Scientist: How does a binder grip a surface where charged side chains lie among small hydrophobic patches and exposed backbone? That is the problem posed by this site on Secreted Protein from Streptomyces leeuwenhoekii.

The target sequence is: MKTRKIGAALTVALAALAYAGAPAAADGHVQRFDGSARVTFYSTGEKLKVCDGRKDGHSAVGRLYRSDTGKTYSVWRRAGVGCSTFNYSMPEGTDVKYRACLGNWNNKTYWGCSVRVDDEA

The starting nanobody is: QVQLQESGGGLVQAGGSLRLSCAASGRTSSINFMGWYRQAPGKERELVATINRGGVIMYADSVRGRFTIARDNAKNTVYLQMNSLNPEDTAVYYCNALVPLSPNGYPYDYWGQGTQVTVSS

Structure prediction before any mutation:
């Protein structure tokens, strides 16, 4: 039986290895070219910020796909020029896809969307 | 105040390469994202690539695998290496810097003047 080796080997402290880069948020940003709608994703805390940059009677809409639900959600900034930030709870490593669009809250339509960005929670 | 100076555009034959540079000056400590957008004639400006201060990179699908973005935080400079160029890459390329990017802050951005990239067959 290996009686001699037991105590010391664990001092290697391999469990103390901190993963580099884990907290460096995988933040992403996409917008319409004129800034009329902007979407920022913050991977730390899984937040989505939707900003409306123009007083043109339209809303800004984030379109957010989440792989953990398989669904795309409309995330609205309704309160005029400015930003609204929405907190989500999703599993770490969830694939997300998002884009910034103009929209009409009264009939829940959207159009004029930016390119789509792929990211990870 | 942030100023952006682009360089490296020009005429290149299909299959060729170009390297764009964008140096930021002024109040650069608040910049989180830097990146490149492009605008072809008759089209809206679209995202090409972004990189945040922590080195997190996003690419448009149309350039993934051919373009590489890199950032030198000490020089406040972002680079775009463009390989395997084709005529569809012909556009004015614009440098972008985005500040402030906190969940509670309204983001705003600065743009360069643009540099023409023309890819001939």
């Amino acid at each position: 039986m290996k009686t001699r080796k037991i105590g010391a080997a664990l001092t290697v402290a391999l469990a103390a290895l901190a993963y580099a880069g884990a907290p460096a948020a995988a933040d992403g940003h996409v917008q319409r070219f004129d800034g009329s709608a902007r979407v920022t994703f913050y991977s730390t805390g899984e937040k989505l910020k939707v900003c409306d940059g123009r007083k043109d009677g339209h809303s800004a809409v984030g379109r957010l796909y989440r792989s953990d639900t398989g669904k795309t959600y409309s995330v609205w900034r309704r309160a005029g020029v400015g930003c609204s930030t929405f907190n989500y709870s999703m599993p770490e490593g969830t694939d997300v896809k998002y884009r910034a669009c103009l929209g009409n809250w009264n009939n829940k339509t959207y159009w004029g969307c930016s390119v789509r960005v792929d990211d990870e929670a | 105040q942030v100023q952006l100076q682009e360089s490296g555009g020009g005429l290149v034959q299909a299959g060729g390469s170009l390297r764009l540079s964008c140096a930021a000056s002024g109040r650069t400590s608040s910049i989180n994202f830097m990146g490149w957008y492009r605008q072809a004639p008759g089209k809206e400006r679209e995202l090409v690539a972004t990189i945040n201060r922590g080195g997190v990179i996003m690419y448009a699908d149309s350039v993934r695998g051919r373009f590489t973005i890199a950032r030198d935080n000490a020089k406040n400079t972002v680079y775009l290496q463009m390989n395997s160029l084709n005529p569809e890459d012909t556009a004015v390329y614009y440098c972008n810097a985005l500040v402030p990017l906190s969940p509670n802050g309204y983001p705003y951005d600065y743009w360069g003047q643009g540099t023409q990239v023309t890819v001939s067959s």

Colleague: It has to cover the greasy patches while compensating polar groups for the water they lose. Every structure and outcome here is a computational prediction, not a measurement. Numbering runs sequentially along each chain, without an antibody scheme.

Scientist: Take N to G at position 104 and G to D at position 105, in the binder's CDR3 loop. How does this mutant bind compared with the start?

Colleague: The start has no reliable pose, so the old contacts are unknown. The mutant is predicted to bind more tightly and becomes the best design so far. D105 makes a backbone hydrogen bond with target K49, while G104 has no lasting contact. Either substitution could be responsible.

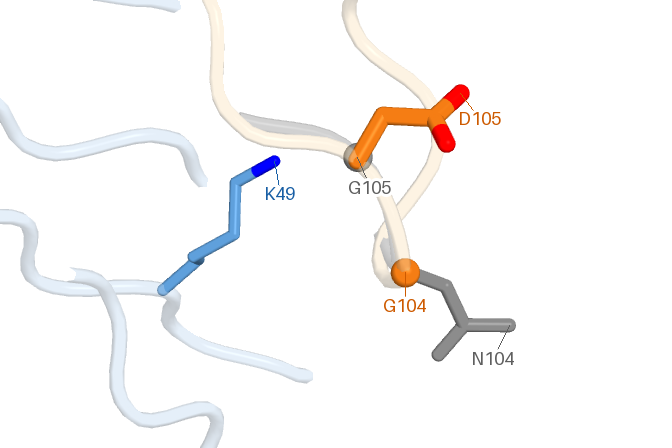
N to G at position 104 and G to D at position 105 near target K49, with old side chains gray, new ones orange and target residues blue. Dashes in these pictures mark polar contacts in a single prediction; the text follows the consensus of the predictions, so the two can differ.

Scientist: Do M to F at position 58, in CDR2, and L to V at position 101, in CDR3, favor binding or disfavor it?

Colleague: M58 rests against target V117, and L101 has a backbone hydrogen bond with target Y42. The pair strongly disfavors predicted binding and is dropped. No dependable pose remains; perhaps a rigid ring fits less well than flexible methionine.

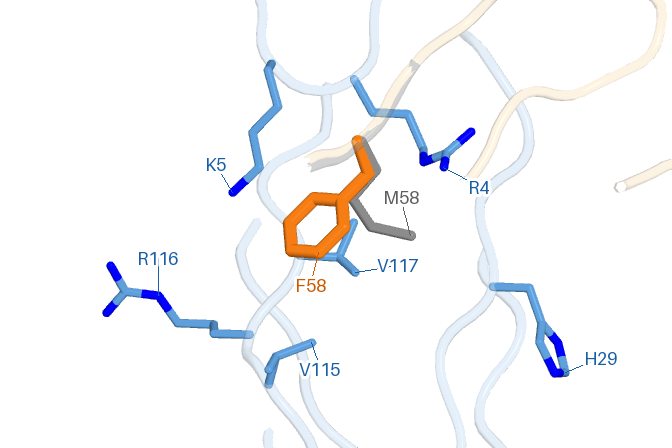
M to F at position 58, overlaid on the earlier pose near target V115, R116 and V117.

Scientist: Is P to F at position 107, in CDR3, likely to gain or lose affinity?

Colleague: P107 lies against target C51. The mutant is expected to lose a great deal, so proline stays. It has no convincing placement, possibly because this loop cannot position the larger ring.

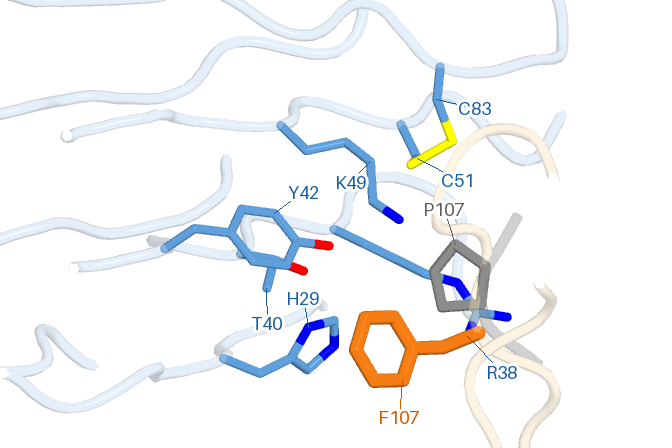
P to F at position 107, overlaid on the earlier pose near target H29, R38 and C51.

Scientist: How does P to I at position 100, together with P to F at position 107, change binding?

Colleague: P100, also in CDR3, has no stable contact, while P107 meets target C51. The pair greatly boosts predicted binding, and both are kept. The binder shifts, with F107 nestling against target H29, R38, C51 and C83. Binder E44 gains a salt bridge to target R32, binder N52 bonds to the backbone of target D27, and binder A60 meets target V115. Binder residues 101 to 103 lose contacts with target Y42 and K49.

I100 makes no steady contact, yet it alone distinguishes this mutant from the previous one. Replacing that proline may free the backbone to seat the ring.

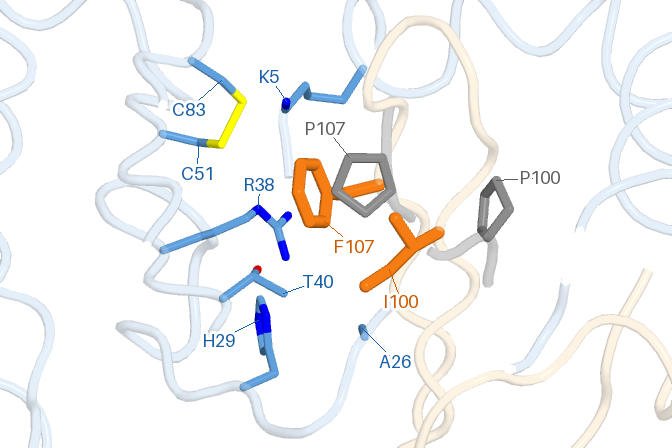
P to I at position 100 and P to F at position 107 near target H29, R38 and C51, with the old binder overlaid on the new pose.

Scientist: Do L to I at position 98 and F to M at position 107 impair binding?

Colleague: L98, in CDR3, shares target H29 with F107. Yes, predicted binding is severely impaired, and neither is kept. The pose becomes uncertain. Both replacements are hydrophobic, which suggests that shape matters too.

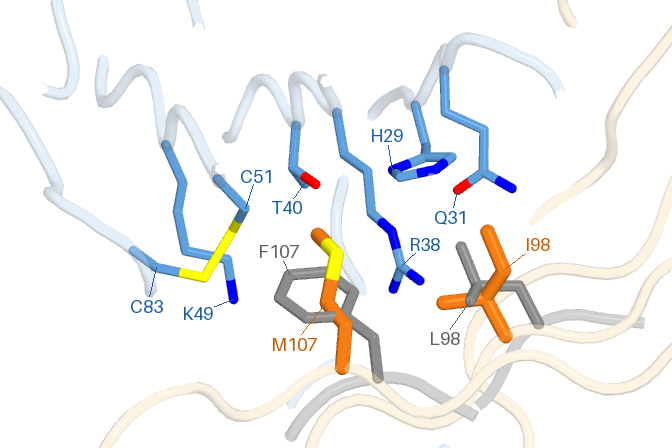
L to I at position 98 and F to M at position 107, near target H29, R38 and C51.

Scientist: How does the mutant with L to V at position 101 and F to D at position 107 compare with the best design so far?

Colleague: L101 now has no regular partner, while F107 covers the patch around target C51. Modelled binding is far weaker, with no settled pose, so both are discarded. Burying a carboxylate there may be costly, even near target R38.

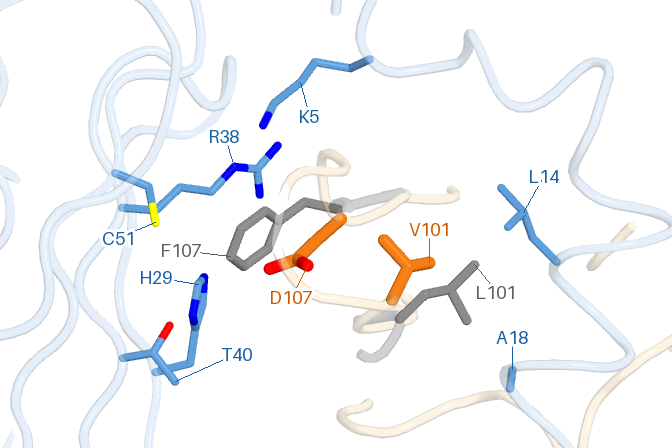
L to V at position 101 and F to D at position 107, overlaid on the earlier pose near target H29, R38 and C51.

Scientist: Do F to M at position 107 and D to Y at position 109 favor binding or disfavor it?

Colleague: F107 covers that same patch, and D109 in CDR3 forms a hydrogen bond with target Q31 and a salt bridge with target R38. The pair heavily disfavors computed binding and is dropped. No reliable pose emerges; losing the ring at 107, the charge at 109, or both could explain it.

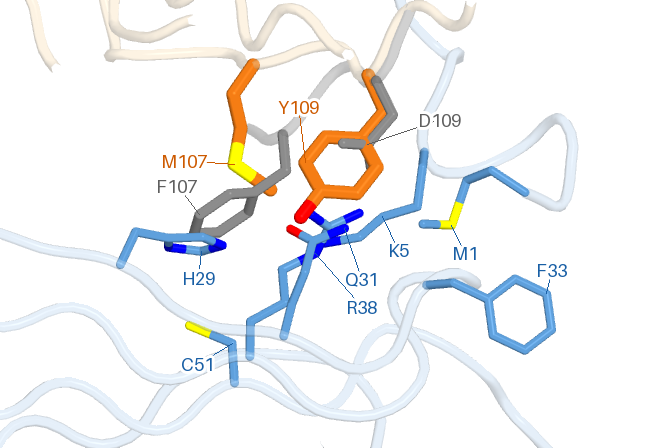
F to M at position 107 and D to Y at position 109, overlaid on the earlier pose near target Q31 and R38.

Scientist: With R to G at position 27, in CDR1, and F to G at position 107, is affinity likely to rise or fall?

Colleague: Binder R27 has no lasting contact, unlike F107 on its patch. Affinity is expected to fall, so neither stays. G107 only grazes target R38. In the shifted pose, binder Y106 gains contact with target G35, while binder D105 leaves target C83 and trades its salt bridge with target K49 for a backbone hydrogen bond. The missing ring probably contributes.

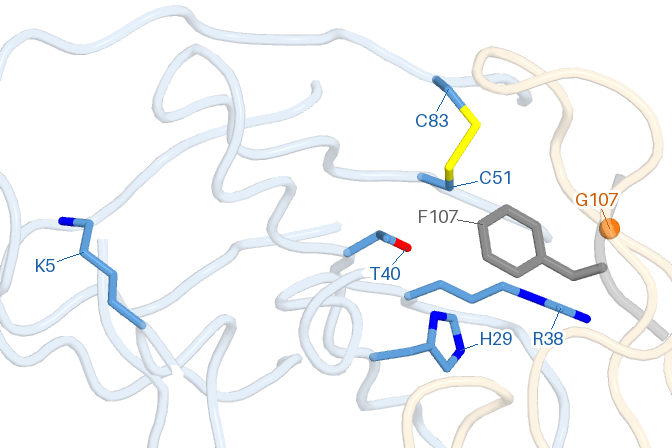
F to G at position 107, near target H29, R38, C51 and C83.

Scientist: How do Y to M at position 108 and D to L at position 109 change binding?

Colleague: Y108, in CDR3, has no steady partner; D109 holds target Q31 and R38. The pair sharply erodes predicted binding and is set aside. The pose is unresolved, plausibly because leucine cannot make either polar interaction.

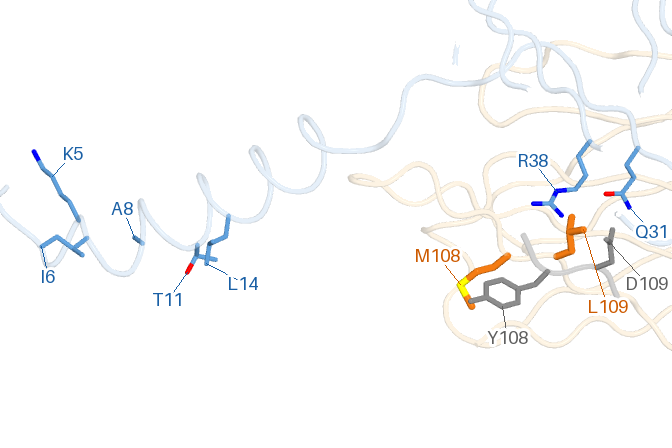
Y to M at position 108 and D to L at position 109, near target K5, Q31 and R38.

Scientist: Do N to T at position 52 and V to R at position 56, both in CDR2, impair binding?

Colleague: N52 bonds to the backbone of target D27, a residue V56 just brushes. No, predicted binding is left about intact, and the best design so far stands. The pose shifts and R56 forms a salt bridge with target D119, but T52 loses the hydrogen bond and binder F33 leaves target A26. Gains and losses may cancel.

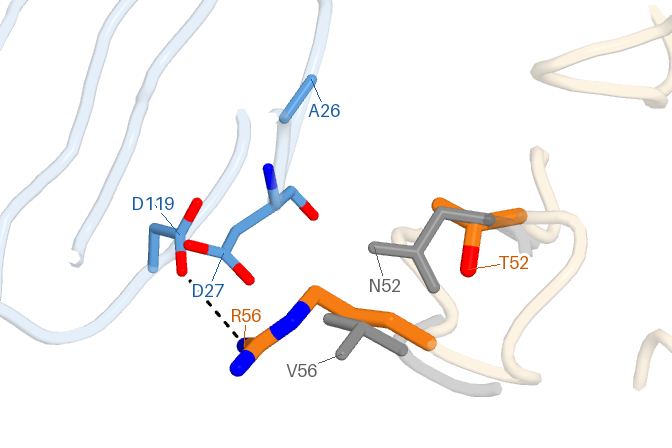
N to T at position 52 and V to R at position 56, near target A26, D27 and D119.

Scientist: How does the mutant with F to Y at position 33 and Y to F at position 59 bind by comparison?

Colleague: Binder F33, in CDR1, lies against target A26, G28 and H29; Y59, in CDR2, skims target R116 and V117. It is predicted to bind much more weakly and is dropped. There is no trustworthy pose. An added hydroxyl at 33 might crowd a close fit, though position 59 could also matter.

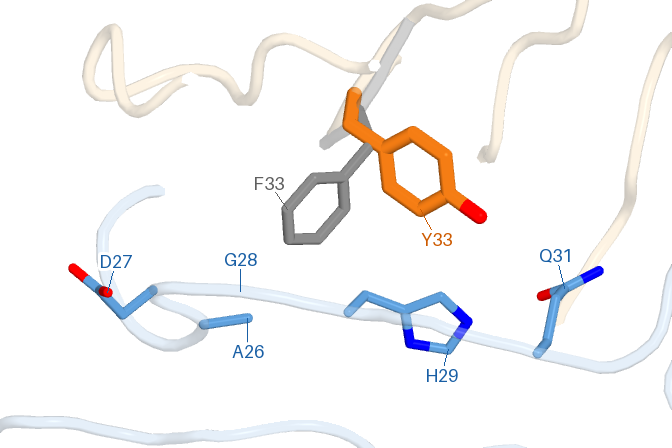
F to Y at position 33, overlaid on the earlier pose near target A26, G28 and H29.

Scientist: Do R to K at position 53, in CDR2, and Y to H at position 108 favor binding or disfavor it?

Colleague: Neither old residue touches the target consistently. The pair strongly disfavors modelled binding, leaves no clear pose and is discarded. The contacts do not explain this.

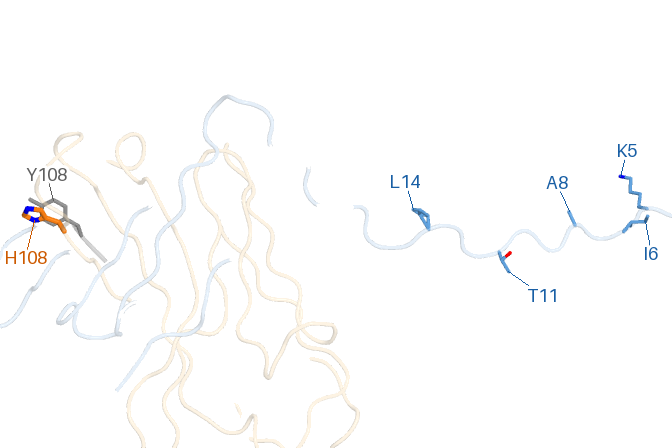
Y to H at position 108, near target K5, I6 and A8.

Scientist: Is a mutant with Y to L at position 59 and D to E at position 109 likely to gain or lose affinity?

Colleague: Y59 brushes target R116 and V117, and D109 engages target Q31 and R38. A large loss is predicted, so neither is kept. No firm pose survives. Glutamate retains the charge, so its extra length may matter, unless the loss comes from position 59.

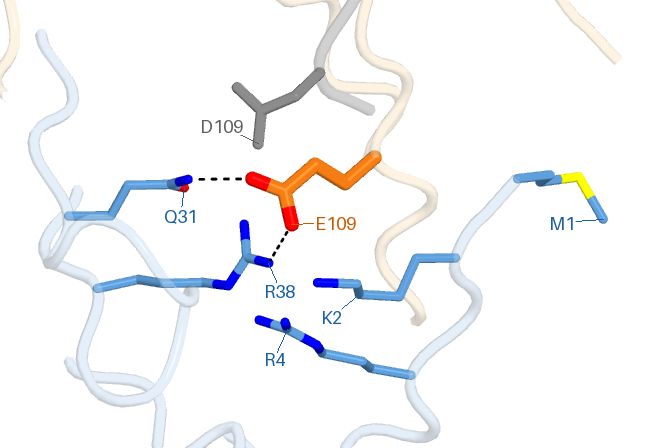
D to E at position 109, near target Q31 and R38.

Scientist: What do F to I at position 107 and Y to L at position 108 do to binding?

Colleague: F107 spans target H29, R38, C51 and C83, while Y108 lacks a stable contact. They badly erode computed binding and are dropped. The placement is uncertain; branched side chains may be poor stand-ins for flat rings here.

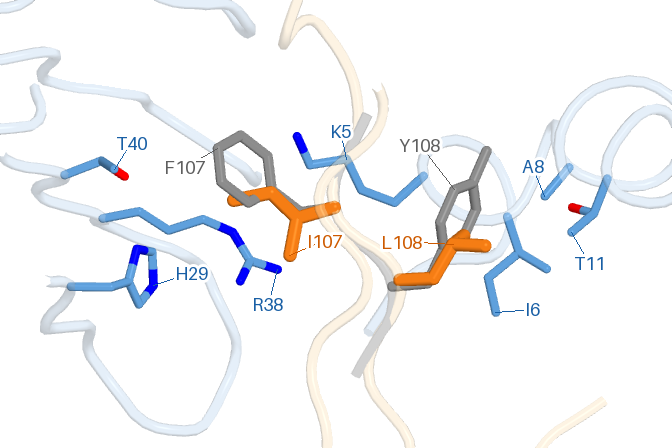
F to I at position 107 and Y to L at position 108, overlaid on the earlier pose near target H29 and R38.

Scientist: Does V to K at position 56 impair binding?

Colleague: V56 only just reaches target D27. No, it greatly improves predicted binding and is carried forward. K56 forms a salt bridge with target D119 and a hydrogen bond to the backbone of target A26, while binder M58 gains contact with target D119. Arginine also reaches that acid, so lysine's advantage may lie in the backbone bond or in this mutant retaining N52.

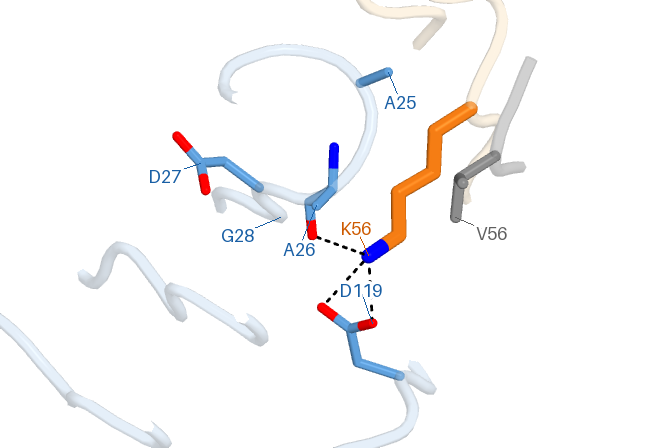
V to K at position 56, near target A26, D27 and D119.

Scientist: How does L to Y at position 98 compare with the best design so far?

Colleague: L98 leans on target H29. The mutant is predicted to bind far more weakly, so leucine stays. No credible pose appears, perhaps because tyrosine is too bulky for that space.

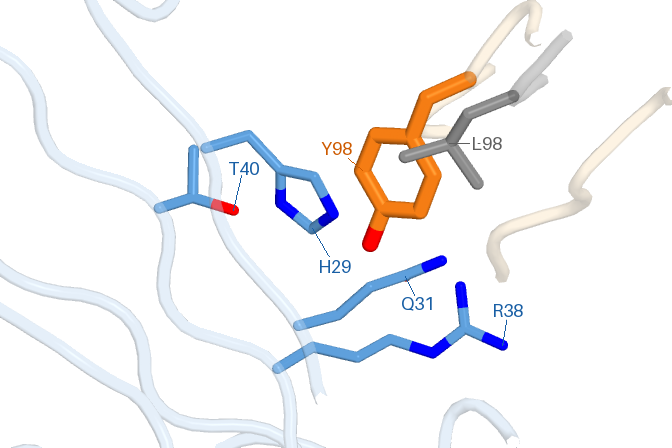
L to Y at position 98, near target H29, Q31 and R38.

Scientist: Do L to G at position 98 and D to S at position 105 favor binding or disfavor it?

Colleague: L98 touches target H29; D105 rests against target K49 and C83, forming a salt bridge with the lysine. The pair strongly disfavors predicted binding and is dropped. G98 has no lasting contact, and S105 merely grazes target C83. As the pose shifts, binder K56 replaces binder F33 against target G28, and binder Y106 meets target V81. These gains apparently cannot repay the lost packing and charge pairing.

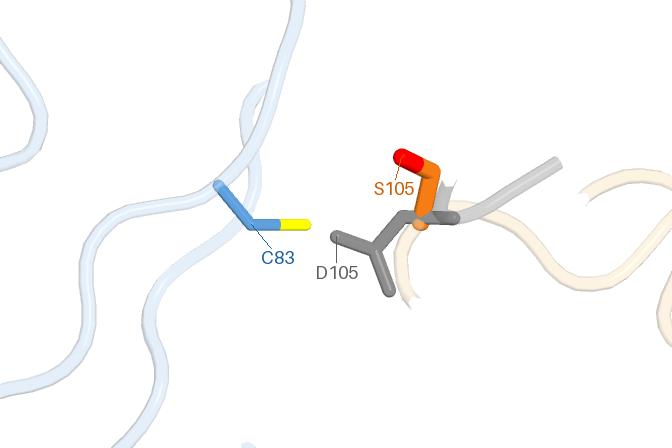
D to S at position 105 near target C83, with the old binder overlaid on the new pose.

Scientist: Which design is best overall?

Colleague: The one carrying K56, I100, G104, D105 and F107, predicted to bind far better than the start, with a confidently modelled interface.

Its sequence is: QVQLQESGGGLVQAGGSLRLSCAASGRTSSINFMGWYRQAPGKERELVATINRGGKIMYADSVRGRFTIARDNAKNTVYLQMNSLNPEDTAVYYCNALVILSPGDYFYDYWGQGTQVTVSS

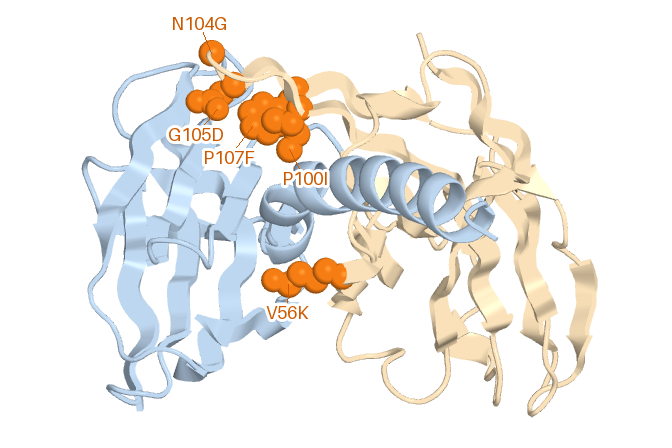
The final complex, with the target pale blue, the binder pale orange and side chains that differ from the start as orange spheres.

Scientist: So what does this target want from a binder?

Colleague: The predictions favor closely fitted hydrophobic side chains around target H29: binder F33, L98 and F107, the last paired with isoleucine rather than proline at 100. Around these they favor complementary charges, with K56 facing target D119, D105 facing target K49 and D109 facing target R38. Binder N52 bonds to target backbone, and binder M58 covers target V117.

The framework contributes too. Its Y37, R45 and W111 surround target F33, its L47 and A60 meet target V115, and its E44 and R64 pair with target R32 and D118, respectively.

The predictions argue against tyrosine at 98 and, less certainly because the substitutions come in pairs, against replacing F107 or either aspartate. Even conservative substitutions at positions without steady contacts can be costly.